# Substitutions in a minibinder against a Methylorubrum plasmid stabilization protein

The target is a plasmid stabilization system protein from Methylorubrum.

Target sequence: MIVVFTAEAEADLERIGDFIAQDNPRRAVSFVTELVERCLRLAEFPEGFPLVPLYADSGVRRRSYSSYLIFYRVRGERIEILHVMSGVRDWKSLLFPD

Starting sequence of the 64-residue minibinder: MKKKKKKTKKEKKKEEAKAILREGIIIMIRKLNELAESEDANPESQLSVPAEATEEIEEKILNQ

All complexes described here are computer models, and the binding outcomes are predicted from them rather than measured.

## The binder's first helix and its surroundings

The first mutant carries L35->V, at a position in the binder's first helix that makes no lasting contact with the target. Predicted binding is essentially unchanged, and the starting design remains the parent sequence, against which the next mutant is judged. Valine makes no lasting contact either, which probably explains the indifference.

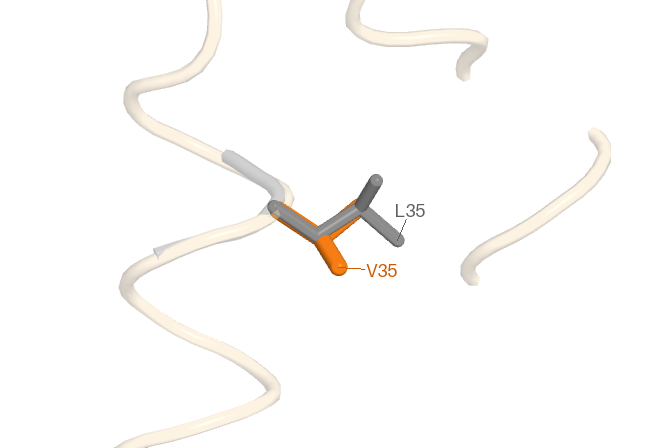
L35->V is shown with the old side chain in gray and the new one in orange, and no target residue (blue in these close-ups) is near enough to be drawn. Throughout, dashed lines are the polar contacts of just the one model drawn; the description keeps to bonds found in a majority of the models.

A17->K and E58->D alter both binder helices: A17, in the first, rests against target P25, and E58, in the second, against target V29. The predicted effect is negative. The mutant cannot be placed reliably on the target, so its contacts are unknown. Lysine may crowd a spot that suits alanine, or the shorter aspartate may fall short of target V29.

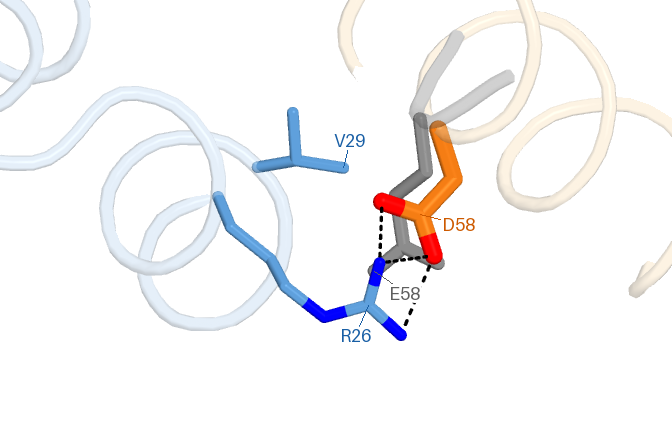
E58->D is shown beside target R26 and V29.

The next mutant combines K14->E with L21->Q. Binder K14 only grazes target Q22, while L21 lies against target G17 and V29. The modelled interface deteriorates sharply, leaving no dependable arrangement of the complex. Burying a polar amide against a nonpolar patch could be costly, though the charge reversal at binder position 14 may also contribute.

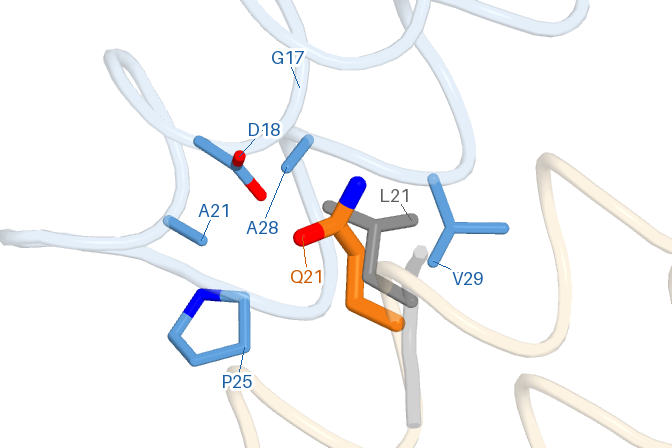
L21->Q is shown among target G17, A21, P25, A28 and V29.

I25->E and I29->M change the middle of the first helix. Binder I25 touches target L13, E14 and V32, and binder I29 touches target F5, E10 and L13. Predicted binding is much weaker, and the binder's placement becomes uncertain. Glutamate plausibly suffers from putting a negative charge among hydrophobic residues and beside target E14, but its effect cannot be separated from that of methionine.

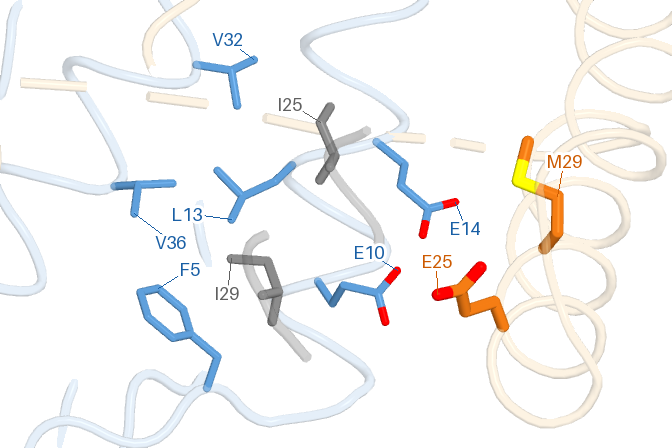
I25->E and I29->M are overlaid on the parent's pose, with target F5, E10, L13, E14, V32 and V36.

L32->M replaces a binder leucine that sits against target L40. The modelled interface deteriorates. Methionine only brushes target F5, V36 and L40. Binder I29 gains target V36 and binder R30 forms a salt bridge with target E10, but binder K18 and M28 lose target D18 and V36, respectively. The branched leucine probably fills this site more snugly than the flexible methionine.

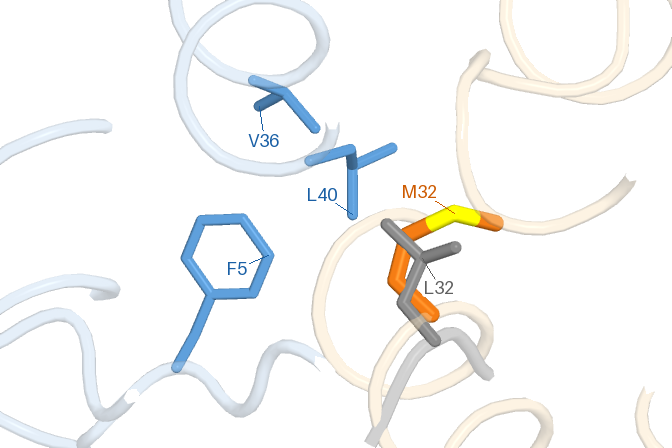
L32->M is shown with target F5, V36 and L40.

In the mutant with K14->R and I29->A, the old lysine lightly touches target Q22, and the old isoleucine nestles among target F5, E10 and L13. The predicted effect is strongly negative, with no trustworthy complex to inspect. Since arginine keeps the positive charge, the lost hydrophobic bulk at binder position 29 is the likelier cause, although neither change is tested alone.

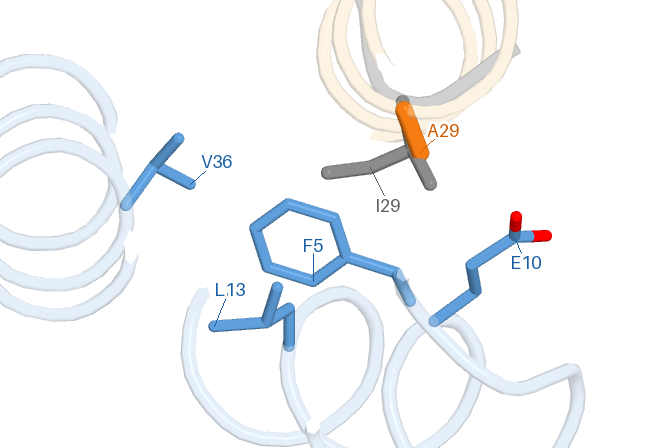
I29->A is shown facing target F5, E10, L13 and V36.

I26->A shrinks a side chain that leans on target E14, while A36->I enlarges one that meets target I2. Together they make predicted binding far weaker, and no clear binding mode emerges. Lost packing at one site, crowding near the target's first strand at the other, or both could be responsible.

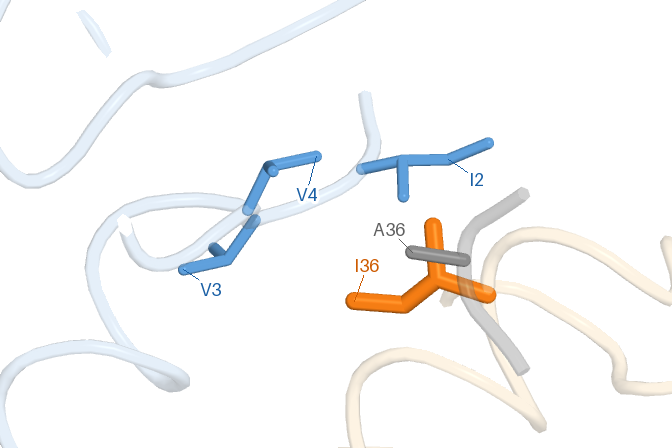
A36->I is shown next to target I2, V3 and V4.

I29->R comes with L32->V. Binder I29 contacts target F5, E10 and L13, and binder L32 contacts target L40. The modelled interface deteriorates severely, and new contacts cannot be assigned. Arginine would bring charge into a largely nonpolar site, and valine may be too short to replace leucine. Every mutant that alters binder I29 fares badly, though always with a second substitution present.

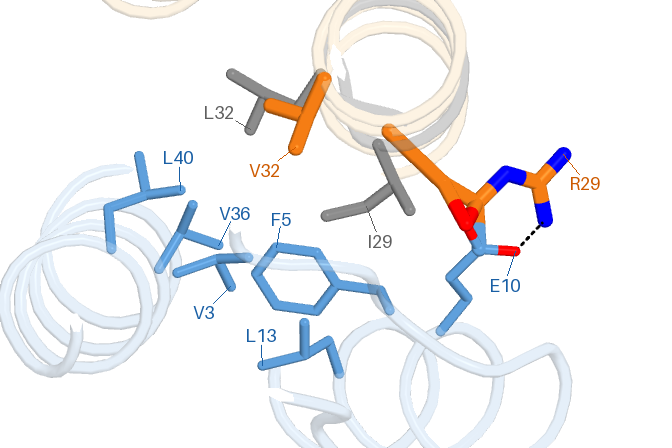
I29->R and L32->V are shown with target F5, E10, L13, V36 and L40.

R22->H changes a binder arginine that lies along target E14 and forms a salt bridge with target D18. Predicted binding is much stronger, and this mutant becomes the parent sequence. Histidine keeps the contact with E14 and hydrogen-bonds to D18. Binder L21, M28 and L32 gain target A28, T33 and F5, respectively, while binder K18 loses target D18 and binder V49 loses target T33 and V36. The compact ring may let the first helix seat better, which would outweigh an exposed salt bridge.

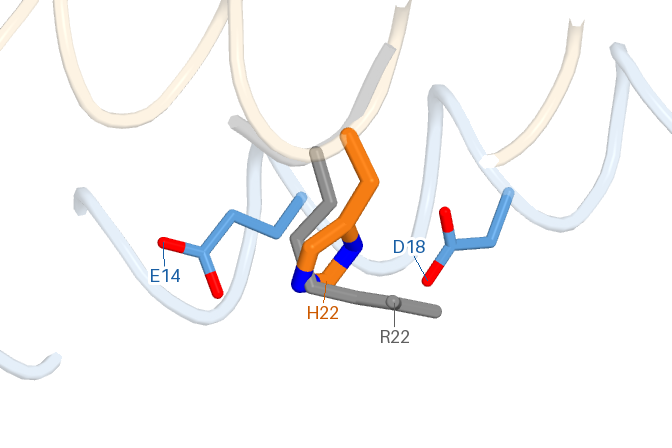
R22->H is shown beside target E14 and D18.

## The flanks of the interface and the binder's second helix

K14->H and P43->K act at opposite ends of the interface. In the new parent sequence, K14 hydrogen-bonds to the backbone of target Q22 and touches target D23, while P43 rests on target I2. The predicted effect is strongly negative. Histidine keeps the backbone bond and lies against Q22, but lysine only skims target M1, and binder M28 loses target T33 and V36. Removing a rigid proline near the start of the second helix may be the cause, though this pair cannot establish it.

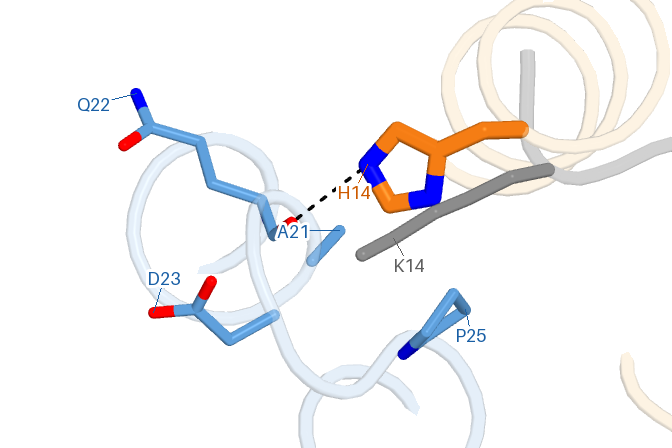
K14->H is shown with target A21, Q22, D23 and P25.

T54->E replaces a second-helix threonine that touches target V29 and hydrogen-bonds to target T33. The predicted effect is neutral, so the substitution is not kept. Glutamate preserves both interactions and also reaches target S30, suggesting that either polar side chain can do this job.

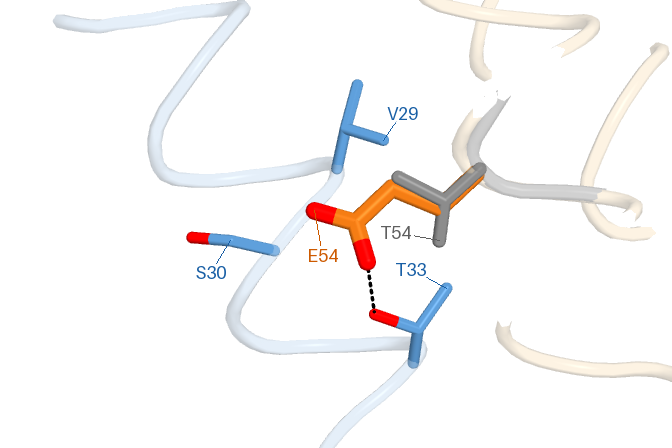
T54->E is shown with target V29, S30 and T33.

Q46->F exchanges a binder glutamine that hydrogen-bonds to the backbone of target V3 and lies against target L40. Predicted binding is weaker. Phenylalanine contacts target I2 and L40 but cannot make the hydrogen bond, and binder A41 and P43 lose their hold on target I2. Added nonpolar surface apparently does not compensate for leaving the target's strand without its polar partner.

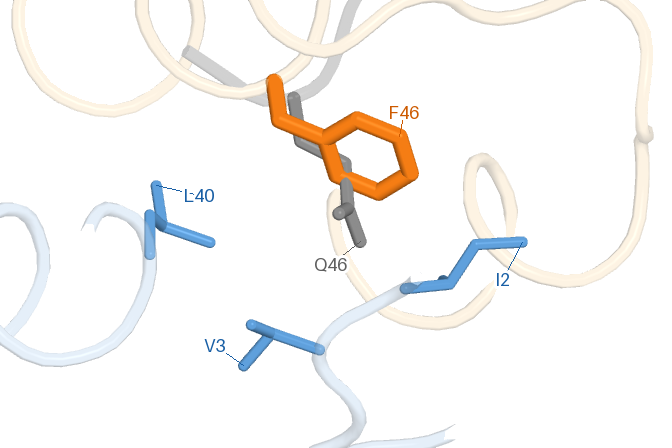
Q46->F is shown near target I2, V3 and L40.

K18->M alters a first-helix lysine that rests on target A21. The modelled interface deteriorates markedly. Methionine touches target A21 and Q22, so the local contacts do not explain the result. Farther away, binder M28 loses target T33 and V36 while binder V49 gains them, which may reflect a less favorable seating of the helices.

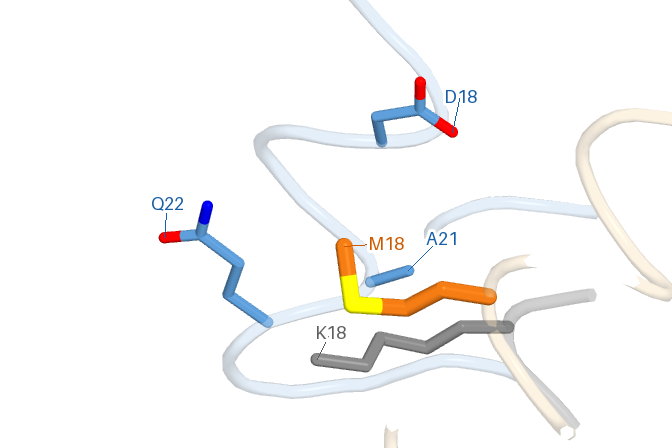
K18->M is shown with target D18, A21 and Q22.

N33->Y and Q46->W put aromatic rings in place of the binder amides that hydrogen-bond to the backbone of target F5 and V3, respectively. Predicted binding becomes far weaker. Tyrosine finds no stable contact, and tryptophan touches target I2 and L40 without the backbone bond. Binder I26 and I29 also lose target E14 and L13. The edge of the target's strand seems to suit amides better than bulky rings.

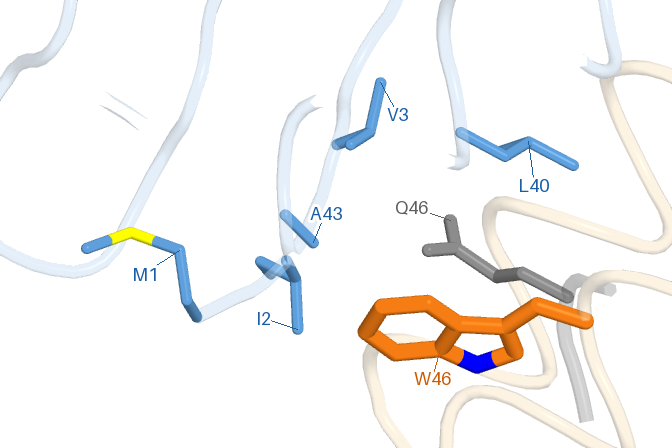
Q46->W is shown among target M1, I2, V3, L40 and A43.

L21->T is paired with N42->Y. Binder L21 contacts target G17, A28 and V29, while N42, in the binder's loop, grazes target I2. The predicted effect is large and negative. Threonine touches target A21 and V29, tyrosine only just reaches target L40, and binder M28 again loses target T33 and V36. A polar, beta-branched residue may suit helical position 21 poorly, but the loop change could share the blame.

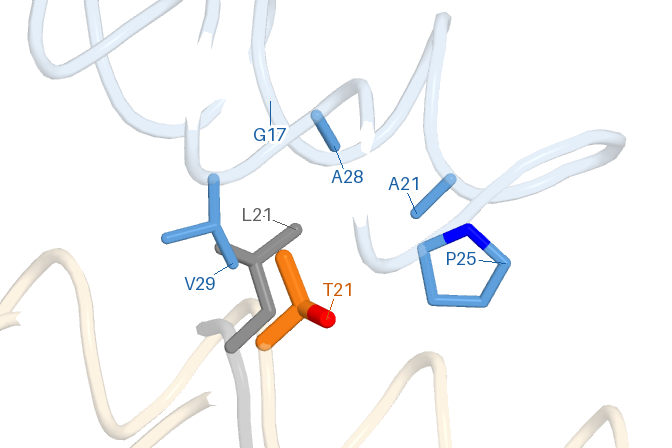
L21->T is shown with target G17, A21, P25, A28 and V29.

## Along the target's helices

K18->M now appears with E23->D. Binder K18 touches target A21, and binder E23 has no persistent target contact. Predicted binding stays about level, and the parent sequence is retained. Methionine again meets target A21 and Q22, while aspartate stays out of the interface. The contacts do not show how E23->D offsets the penalty of K18->M alone.

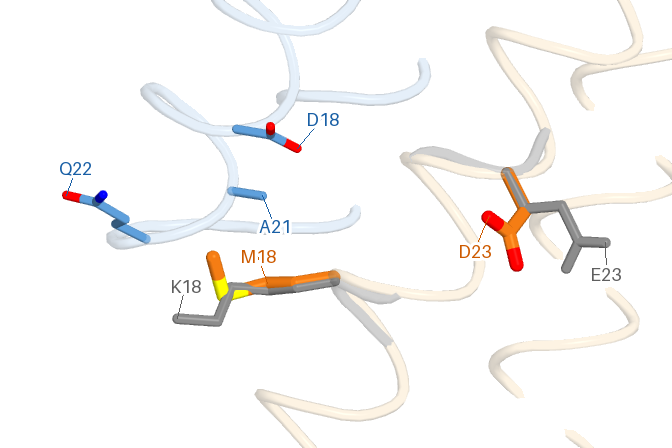
K18->M and E23->D are shown with target D18, A21 and Q22.

Another mutant joins K18->M to P50->A. The lysine sits on target A21, and the proline, in the second helix, on target E37 and L40. The modelled interface improves, and both substitutions enter the parent sequence. Methionine contacts target A21 and Q22, and alanine lightly touches target V36 and L40. Binder P43 moves from target I2 to A43, and binder Q46 gains target I2. Because K18->M alone is harmful, the gain appears to depend on P50->A, perhaps because removing proline lets the second helix settle differently.

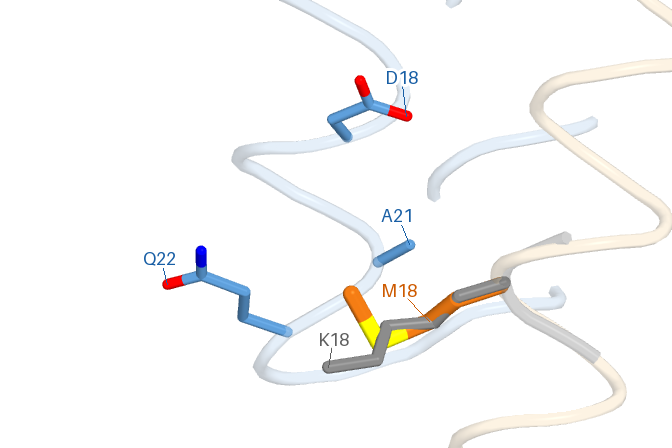
K18->M is shown beside target D18, A21 and Q22.

L62->D changes a leucine near the binder's C terminus that has no regular partner on the target. The modelled interface neither improves nor deteriorates appreciably, and leucine stays. Both D62 and E58 of the binder form salt bridges with target R26. Such pairs are probably exposed to water, where they often add little.

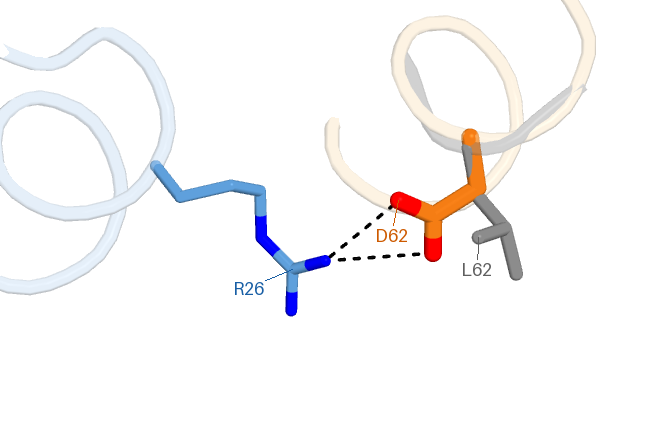
L62->D is shown with target R26.

K14->H is combined with L21->A. Binder K14 lies against target Q22 and hydrogen-bonds to its backbone, while binder L21 touches target G17, A28 and V29. The predicted effect is positive, and both are carried forward. Histidine keeps the backbone bond and rests on target P25, while alanine only brushes target P25 and V29. Binder L62 gains target R26, and binder I25 loses target L13 and E14. A small, helix-favoring alanine may help the histidine ring settle against the target, but neither substitution is isolated. Bulk at binder position 21 is evidently dispensable in this background.

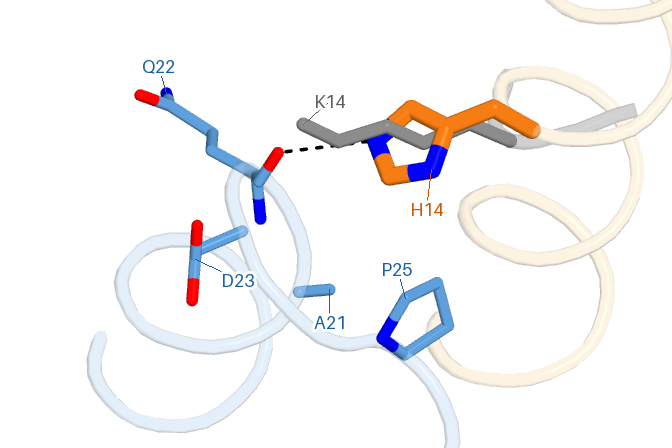
K14->H is shown among target A21, Q22, D23 and P25.

## The interface as a whole

The best design carries K14->H, K18->M, L21->A, R22->H and P50->A. Its predicted binding is much stronger than that of the starting design, and its interface is modelled with confidence.

Final sequence: MKKKKKKTKKEKKHEEAMAIAHEGIIIMIRKLNELAESEDANPESQLSVAAEATEEIEEKILNQ

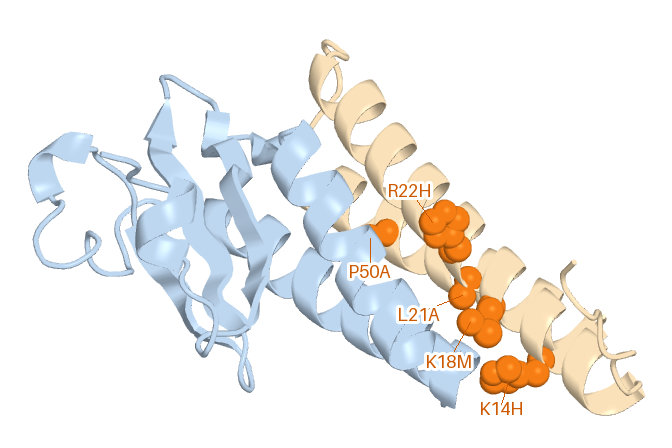
The final complex is shown with the target in pale blue, the binder in pale orange and the side chains that differ from the start as orange spheres.

The predictions favor a hydrophobic center on the binder's first helix: I25 against target V32, M28 against target V36, I29 against target F5, E10 and L13, and L32 against target F5 and L40. Mutants that add charge or remove bulk here fare badly, although those changes come in pairs, and even methionine is a poorer fit at position 32.

Around this center, they favor hydrogen-bonding side chains. The binder amides N33 and Q46 pair with the backbone of the target's strand, and aromatic replacements are best avoided. Histidine at binder position 22, facing target D18, gives the only large predicted gain traceable to a single substitution. Binder position 54 accepts threonine or glutamate opposite target T33, while extra salt bridges to target R26 bring no evident benefit.

Elsewhere, the predictions favor combinations. Binder M18 is favorable together with A50 but harmful alone. Binder H14 with A21 is favorable in that background, whereas mutants with polar glutamine or threonine at position 21 do poorly. Substitutions at these positions should be judged in the sequence that will carry them.